# Nanobody Design Against a SAM Domain-Containing Protein

Target, a SAM domain-containing protein from Euteleostomi: MQVSSCPAGSDRRDASRQSGRDPSSWTVEDVMQFVREADPQLGPHADLFRKHEIDGKALLLLRSDMMMKYMGLKLGPALKLSYHIDRLKQGKF

Starting binder, a nanobody (both chains are numbered sequentially as shown): QVQLVESGGGLVQAGDSLRLSCAASGRTGFILAMGWFRQAPGKERERVASIKLRDGSTDYADSVKGRFTISRDNAKRTLYLQMNTLKPEDTAVYYCAAARLFKWKYWGQGTQVTVSS

Here is the predicted structure of the unmutated complex.
Amino acid sequence: MQVSSCPAGSDRRDASRQSGRDPSSWTVEDVMQFVREADPQLGPHADLFRKHEIDGKALLLLRSDMMMKYMGLKLGPALKLSYHIDRLKQGKF
Amino acid sequence: QVQLVESGGGLVQAGDSLRLSCAASGRTGFILAMGWFRQAPGKERERVASIKLRDGSTDYADSVKGRFTISRDNAKRTLYLQMNTLKPEDTAVYYCAAARLFKWKYWGQGTQVTVSS
Repeated sequence: MQVSSCPAGSDRRDASRQSGRDPSSWTVEDVMQFVREADPQLGPHADLFRKHEIDGKALLLLRSDMMMKYMGLKLGPALKLSYHIDRLKQGKF
Repeated sequence: QVQLVESGGGLVQAGDSLRLSCAASGRTGFILAMGWFRQAPGKERERVASIKLRDGSTDYADSVKGRFTISRDNAKRTLYLQMNTLKPEDTAVYYCAAARLFKWKYWGQGTQVTVSS
């Protein structure tokens, strides 16, 4: 059993409940899951988000040119990811 | 993974008010919005009202603006629909729904609202 070092405010169950409500609070693992679910064809790229330690806050700052230049994504996947990131920011359905 | 249970439906007269409740349970990760939909006999299901969980912003179908109010209680994990000035055309089965990321994936069983003239 993992020992929590958080003295106040939340336990591990509550943190899991919050992650989907505010993308800025997502862990790297949450971001990887988002990439897989946004488009099945983007799933192979999820490991890049672990490699570059892209958590939710970083995801919301990420631009397509950065994905291409620093993460090695081709234009197509970078544009698709940027579209889904923009939807997160706008809350569009 | 998410369970939604509606309550509060019933038979009322035109002009009456009714409040629907939706209790949410289970894992709510990636739930970005919740909403109320309705389906009258022989018609397609339509969105009535929705609320984004991140900032609380709301959206309403034109037919209910000014009469219906969506709200939620985060502590109780409950979604509400206050329906005022009900009309016979509001008669429908009302469904609570939750959006996983960008898709309305989770649905309640529905609660009947019948408005007699």

Every structure here was predicted by computer, and every verdict on binding was computed from those modelled interfaces, not measured.

## Round 1: p.Leu32Ile

The change p.Leu32Ile, in the binder's CDR1, was predicted to be strongly deleterious, so the starting design stayed in place. Leu32 had packed against the target's Phe93. With isoleucine, the modelling no longer settled on a trustworthy arrangement of the two proteins. Both side chains are greasy and equal in size, so the likelier problem was shape: isoleucine branches closer to the backbone.

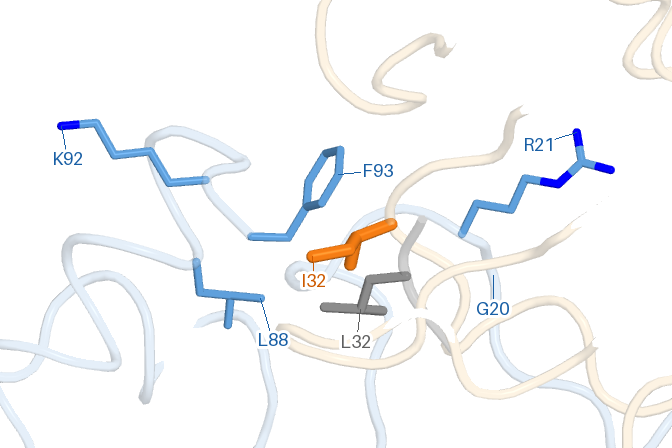
Close-up of p.Leu32Ile with the target's Gly20, Arg21, Leu88, Lys92 and Phe93; the old side chain is gray, the new one orange and the target's residues blue. The close-ups each come from a single predicted structure, whose polar contacts are dashed; the text counts only contacts that most of the models share.

## Round 2: p.Phe102Ile

In CDR3, p.Phe102Ile made the nanobody a far poorer predicted binder, and it was not kept. Phe102 had rested on the target's Phe34, Arg87 and Leu88, and the variant could not be placed there with confidence. Isoleucine gave up the aromatic ring and, being nonpolar, offered Arg87 nothing in exchange, which may be why it failed.

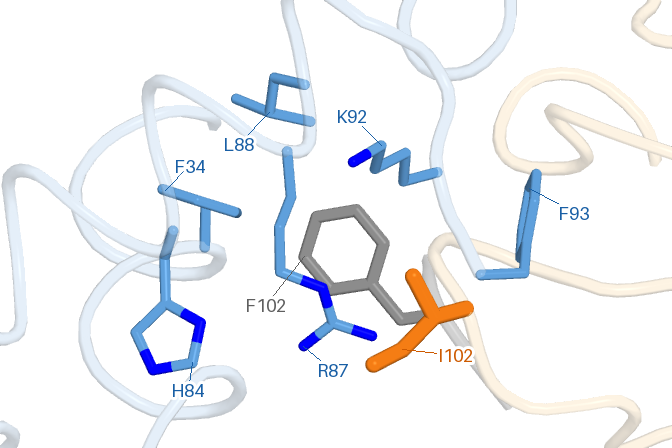
Close-up of p.Phe102Ile, laid onto the earlier design's pose, with the target's Phe34, His84, Arg87, Leu88, Lys92 and Phe93.

## Round 3: p.Ala33Ser

The CDR1 change p.Ala33Ser was predicted to weaken binding, though less drastically than the changes before it. The best design so far was still the starting one. Its Ala33 touched the target's Phe93, a contact that could not be confirmed for serine because the predicted pose was unreliable. Serine is only slightly larger than alanine, so its polar hydroxyl, set against an aromatic ring, is the more plausible culprit.

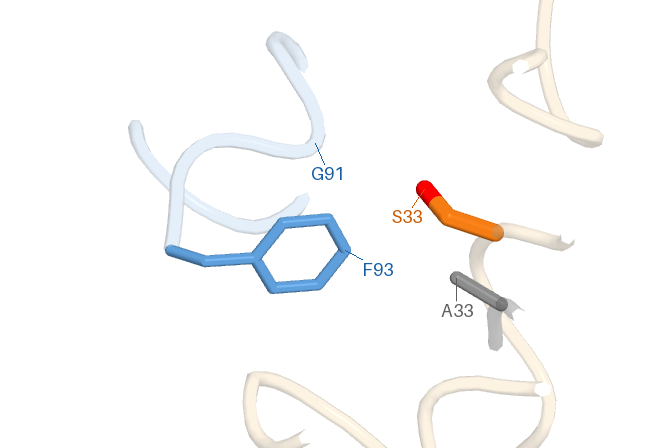
Close-up of p.Ala33Ser with the target's Gly91 and Phe93.

## Round 4: p.Ile31Arg, p.Lys52Gln and p.Arg100Pro

Together, p.Ile31Arg (CDR1), p.Lys52Gln (CDR2) and p.Arg100Pro (CDR3) were predicted to diminish binding severely, and all three were dropped. Ile31 had made only marginal contact with the target's Gly20 and Arg21. Lys52 had hydrogen-bonded to the backbone of the target's Gln90 and Gly91, and Arg100 had formed a salt bridge with its Glu37. No dependable complex emerged for the variant. Losing the positive charge opposite Glu37 probably hurt, but the three effects cannot be separated.

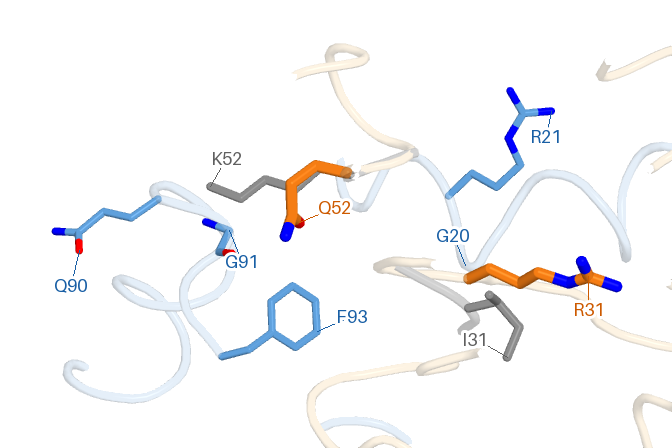
Close-up of p.Lys52Gln and p.Ile31Arg, laid onto the earlier design's pose, with the target's Gly20, Arg21, Gln90, Gly91 and Phe93.

## Round 5: p.Arg100Leu, p.Leu101Phe and p.Phe102Gly

Three neighbours in CDR3 changed at once: p.Arg100Leu, p.Leu101Phe and p.Phe102Gly. The modelled interface deteriorated sharply, and the starting design remained the one to beat. In it, Arg100 paired with the target's Glu37, Leu101 packed on Trp26, Phe34 and Glu37, and Phe102 covered Phe34, Arg87 and Leu88. The prediction for the variant was too uncertain to show what replaced these contacts. Removing both a charge and a large side chain offers a likely reason, without assigning blame to any one change.

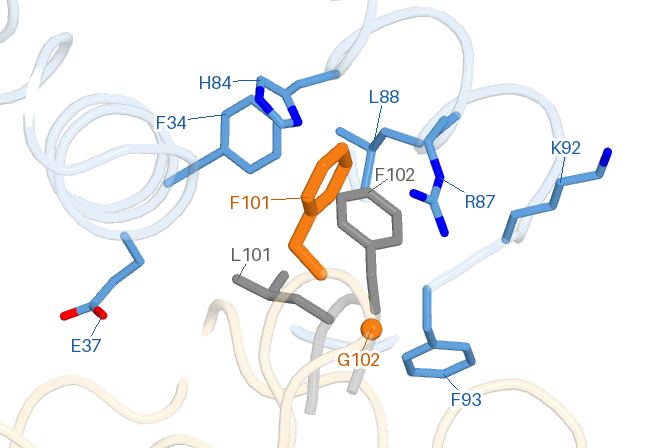
Close-up of p.Leu101Phe and p.Phe102Gly with the target's Phe34, Glu37, His84, Arg87, Leu88, Lys92 and Phe93.

## Round 6: p.Thr28Tyr

At the start of CDR1, p.Thr28Tyr was predicted to be neutral, and the best design so far was left unchanged. The threonine side chain had hydrogen-bonded to the backbone of the target's Arg17. Tyrosine lost that bond and only grazed Gln18 and Arg21, while the whole pose shifted and the binder's Phe30 gained contact with the target's Glu37. Perhaps that gain offset the loss.

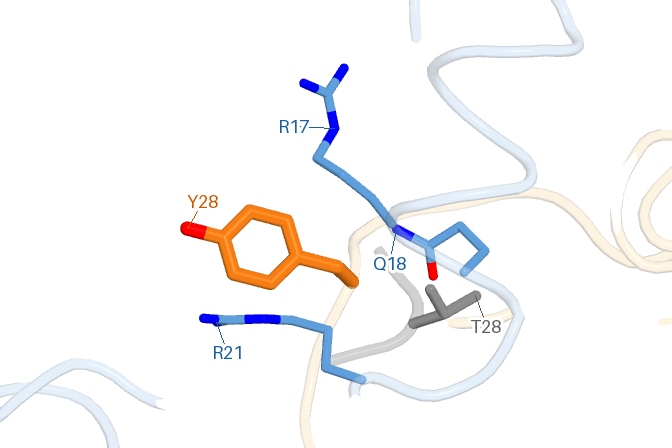
Close-up of p.Thr28Tyr, with the old binder laid onto the new pose, and the target's Arg17, Gln18 and Arg21.

## Round 7: p.Leu32Ser

Back at CDR1 position 32, p.Leu32Ser gave a much poorer predicted binder and was discarded. The leucine's packing on the target's Phe93 had no reliable counterpart in the serine model. Serine is smaller and polar, so it probably could not supply the nonpolar surface that leucine had offered the ring.

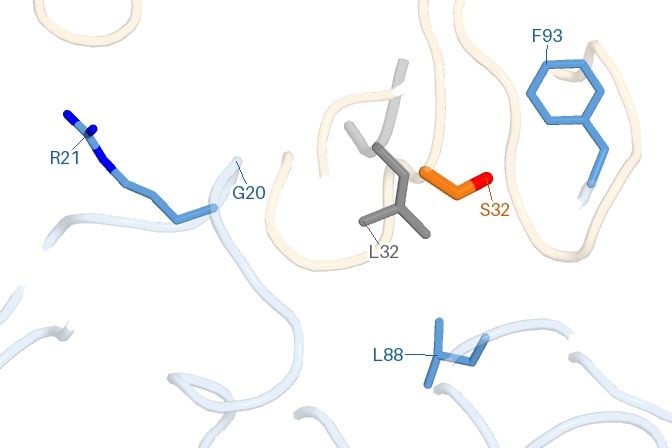
Close-up of p.Leu32Ser with the target's Gly20, Arg21, Leu88 and Phe93.

## Round 8: p.Leu32Arg

The change p.Leu32Arg, at the same CDR1 site, was also predicted to be highly deleterious; the starting leucine stayed. That leucine sat against the target's Phe93, whereas the arginine variant yielded no pose worth interpreting. A long, charged side chain was probably a poor substitute for a compact, greasy one here.

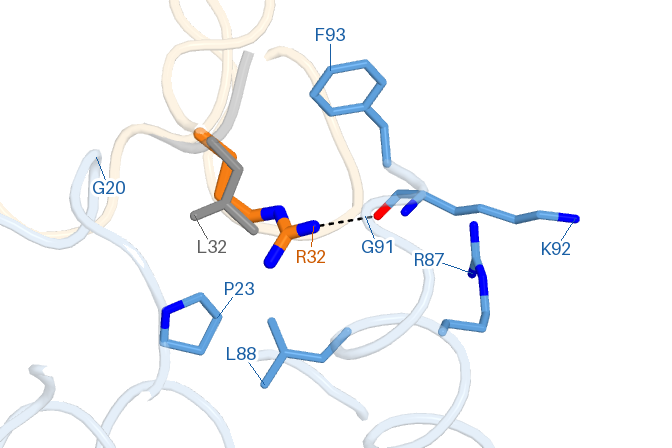
Close-up of p.Leu32Arg with the target's Gly20, Pro23, Arg87, Leu88, Gly91, Lys92 and Phe93.

## Round 9: p.Gly29Leu, p.Arg100Lys and p.Leu101Phe

With p.Gly29Leu in CDR1 and p.Arg100Lys and p.Leu101Phe in CDR3, predicted binding was stronger, and all three changes were carried forward in a new best design so far. Residue 29, which had hardly met the target's Ser19 and Gly20, now packed on Ser19. Lys100 kept the salt bridge with the target's Glu37 and also packed on it. Phe101 held Trp26, Phe34 and Glu37 and added Gln33. Elsewhere, Phe30 gained a backbone-to-backbone hydrogen bond with Ser19, Lys52 reached Phe93, and Phe102 reached Lys92. Extra contact area with the charge preserved is a reasonable explanation, but the gain belongs to the set, not to any single member.

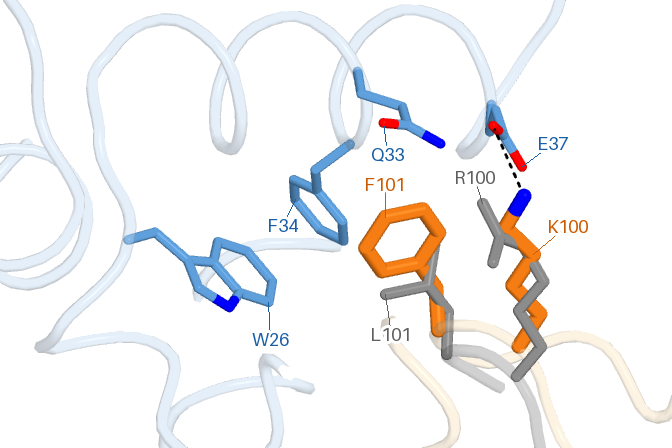
Close-up of p.Leu101Phe and p.Arg100Lys with the target's Trp26, Gln33, Phe34 and Glu37.

## Round 10: p.Ala33Gly

Made on the updated design, the CDR1 change p.Ala33Gly was predicted to be neutral, so alanine was retained. Glycine merely brushed the target's Phe93, where alanine had packed. Lys52 also lost its hydrogen bond to the backbone of Gly91, but the binder's Phe102 gained contact with Gly91 and its Trp104 with Phe93. These gains may have balanced the losses, and trimming a side chain as small as alanine's removes little.

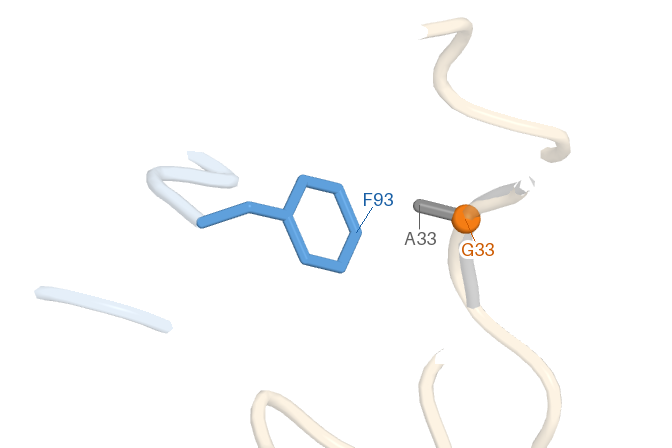
Close-up of p.Ala33Gly with the target's Phe93.

## Round 11: p.Ala33Val

Enlarging the same CDR1 residue, p.Ala33Val was predicted to be deleterious, and the design from round 9 held its place. Valine still packed on the target's Phe93, but the binder's Lys52 and Ala99 both lost their contact with that ring. The added bulk probably pushed these neighbours away.

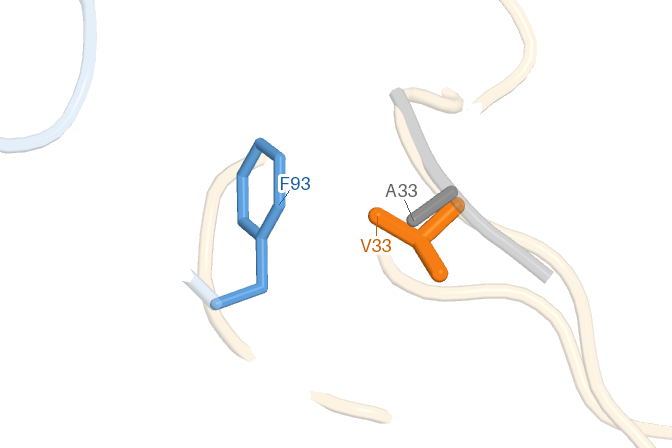
Close-up of p.Ala33Val with the target's Phe93.

## Round 12: p.Ala33Pro, p.Phe101Tyr and p.Phe102Leu

The combination of p.Ala33Pro in CDR1 with p.Phe101Tyr and p.Phe102Leu in CDR3 was predicted to weaken binding greatly, and none of it was kept. Ala33 had packed on the target's Phe93; Phe101 on Trp26, Gln33, Phe34 and Glu37; and Phe102 on Phe34, Arg87, Leu88, Lys92 and Phe93. The model of the variant was too unsure to trace their fate. Proline's rigidity may have disturbed the loop, but the round does not isolate a cause.

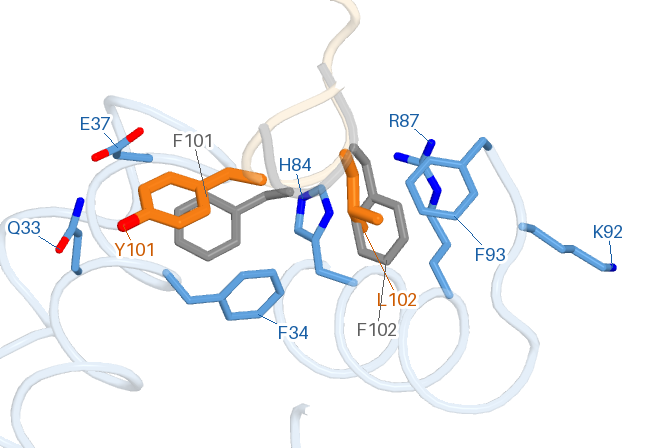
Close-up of p.Phe101Tyr and p.Phe102Leu, laid onto the earlier design's pose, with the target's Gln33, Phe34, Glu37, His84, Arg87, Lys92 and Phe93.

## Round 13: p.Leu32Gly

In CDR1, p.Leu32Gly was a far poorer predicted binder than the best design so far, which kept its leucine. By this stage Leu32 packed on both Arg21 and Phe93 of the target. Glycine has no side chain to fill that space, a likely reason why no convincing pose was found.

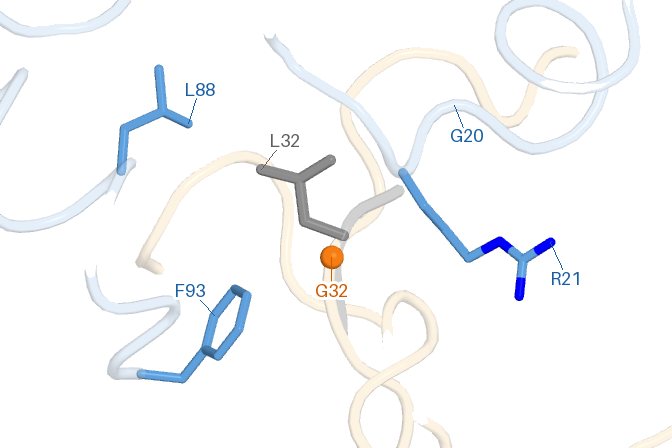
Close-up of p.Leu32Gly with the target's Gly20, Arg21, Leu88 and Phe93.

## Round 14: p.Phe30Tyr, p.Arg54Lys and p.Phe101Tyr

One change per loop, p.Phe30Tyr (CDR1), p.Arg54Lys (CDR2) and p.Phe101Tyr (CDR3), made the modelled interface deteriorate markedly, and all were rejected. Phe30 had packed on the target's Gly20, Trp26, Asp30 and Gln33, Arg54 had formed a salt bridge with Asp22, and Phe101 had packed on Trp26, Gln33, Phe34 and Glu37. No firm placement was predicted for the variant. Lysine keeps arginine's charge, so the hydroxyls added to two packed rings are the more natural suspects, though this remains unproven.

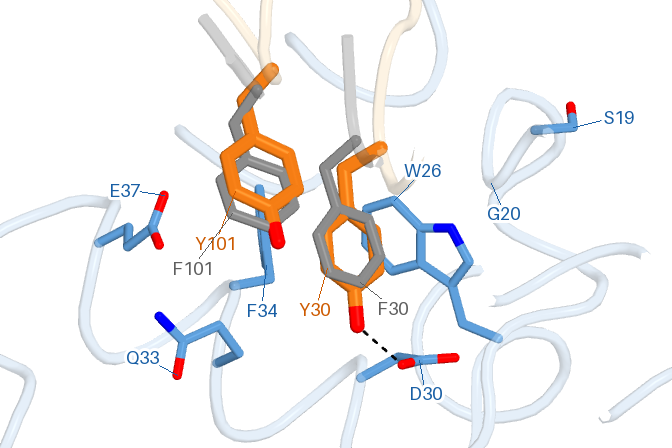
Close-up of p.Phe30Tyr and p.Phe101Tyr with the target's Ser19, Gly20, Trp26, Asp30, Gln33, Phe34 and Glu37.

## Round 15: p.Leu32Val

The CDR1 change p.Leu32Val was predicted to diminish binding heavily, and leucine again stayed. Its contacts with the target's Arg21 and Phe93 could not be traced in the valine variant, whose pose was unreliable. Valine is greasy too, but shorter and branched nearer the backbone, so it probably filled the space poorly.

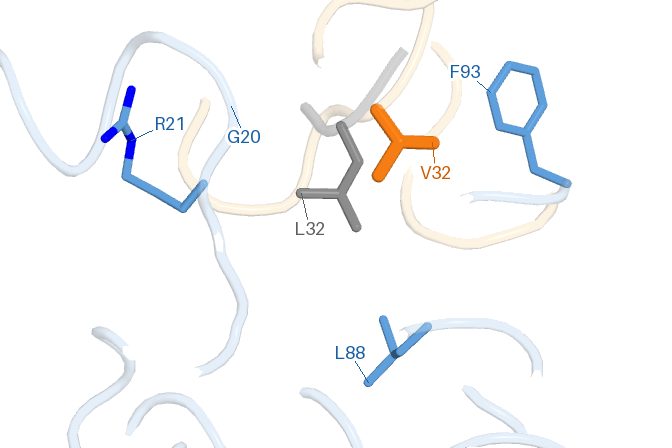
Close-up of p.Leu32Val with the target's Gly20, Arg21, Leu88 and Phe93.

## Round 16: p.Phe102Glu

In CDR3, p.Phe102Glu was predicted to boost binding by a large margin, and it joined the three changes from round 9 in a new best design so far. The phenylalanine's broad packing on the target's Phe34, Arg87, Leu88, Lys92 and Phe93 shrank to Arg87 alone. In return, the glutamate side chain hydrogen-bonded to His84, and the residue's backbone hydrogen-bonded to Arg87. The binder's framework Arg47 gained packing on Phe93 and a hydrogen bond to its backbone. Leu29 moved its packing from Ser19 to Arg17, and Phe30 lost its backbone bond with Ser19. A negative charge beside the positive Arg87 probably suited this patch better than a greasy ring.

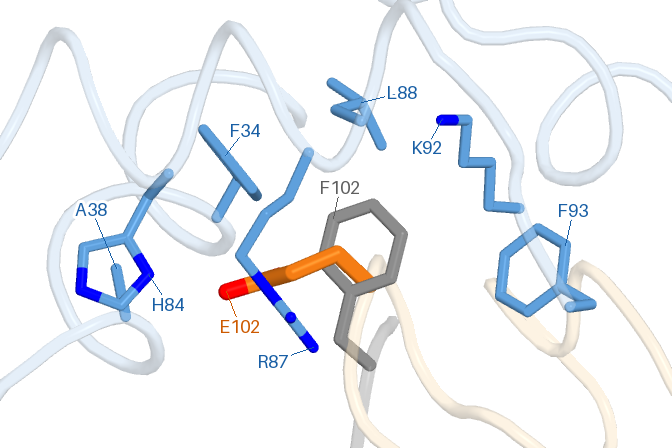
Close-up of p.Phe102Glu with the target's Phe34, Ala38, His84, Arg87, Leu88, Lys92 and Phe93.

## Round 17: p.Lys52Thr, p.Arg54Thr and p.Trp104Leu

With p.Lys52Thr and p.Arg54Thr in CDR2 and p.Trp104Leu in CDR3, the nanobody was a poorer predicted binder, and the design from round 16 stood. Lys52 had packed on the target's Gly91 and Phe93 and hydrogen-bonded to the backbone of Gly91; Thr52 scarcely reached Gly91. Thr54 kept Asp22 but lost Arg21, while Leu104 still packed on Phe93. Leu32 and Arg47 also lost their contacts with Phe93. Shorter side chains probably loosened this region, but the changes' separate shares are unknown.

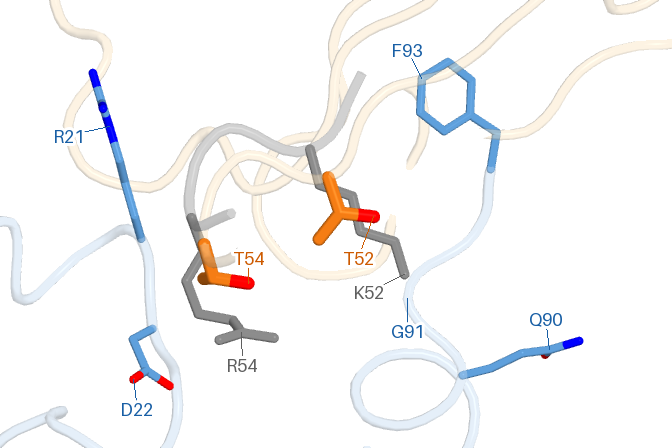
Close-up of p.Arg54Thr and p.Lys52Thr with the target's Arg21, Asp22, Gln90, Gly91 and Phe93.

## Round 18: p.Ala33Leu

The CDR1 change p.Ala33Leu was predicted to be severely deleterious and was not adopted. Alanine's contact with the target's Phe93 gave way to a model with no credible pose. Leucine is much bulkier, so crowding is the likeliest explanation.

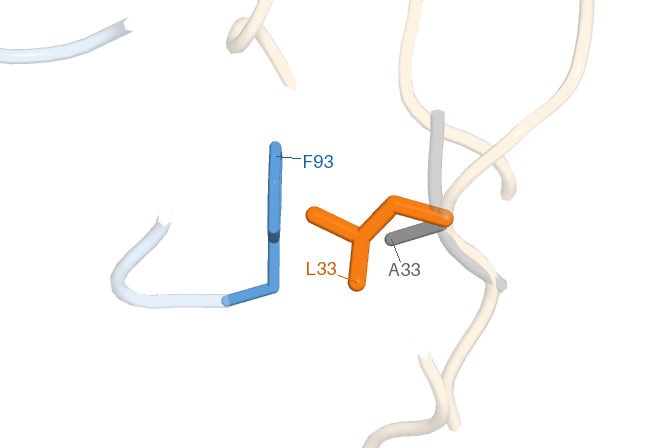
Close-up of p.Ala33Leu, laid onto the earlier design's pose, with the target's Phe93.

## The best design overall

The best design was the one from round 16, carrying p.Gly29Leu, p.Arg100Lys, p.Leu101Phe and p.Phe102Glu. It was a far better predicted binder than the starting nanobody: QVQLVESGGGLVQAGDSLRLSCAASGRTLFILAMGWFRQAPGKERERVASIKLRDGSTDYADSVKGRFTISRDNAKRTLYLQMNTLKPEDTAVYYCAAAKFEKWKYWGQGTQVTVSS

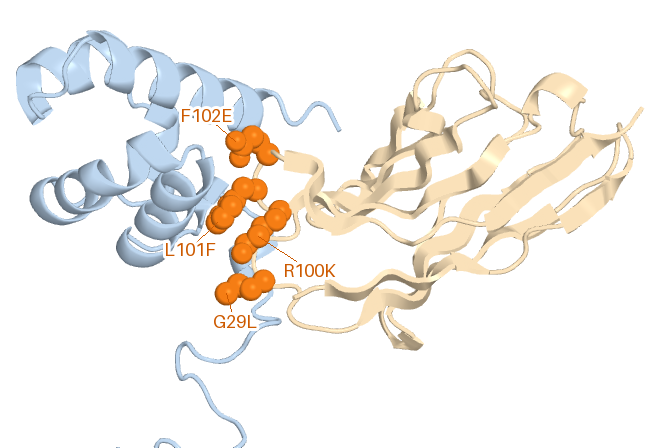
The whole final complex, with the target in pale blue, the binder in pale orange and the side chains that differ from the start as orange spheres.

## What this target wants from a binder

The predictions favor a greasy CDR1 contact with the target's Phe93. At binder position 32 they favored leucine alone: isoleucine, valine, serine, glycine and arginine all fared far worse. Position 33 called for something small. Alanine and glycine were about equal, while serine, valine and especially leucine were worse.

In CDR3, the predictions favor a positive residue at position 100, facing the target's Glu37, and a large nonpolar one at 101, near Trp26 and Phe34. Phenylalanine at 101 was part of one improved set and one failed set, and tyrosine appeared only in failed sets, so that preference is tentative. Position 102 gave the clearest single gain: glutamate, near the target's His84 and Arg87, was favored strongly over phenylalanine, and isoleucine was poor.

Keeping Lys52 and Arg54 in CDR2, near the target's Gly91 and Asp22, also seems prudent, as does keeping Phe30 in CDR1, although their replacements were tried only in combinations. The main things to avoid are bulk at 33, any tested substitute for Leu32, and loss of the positive charge at 100, with the last resting on combined changes alone.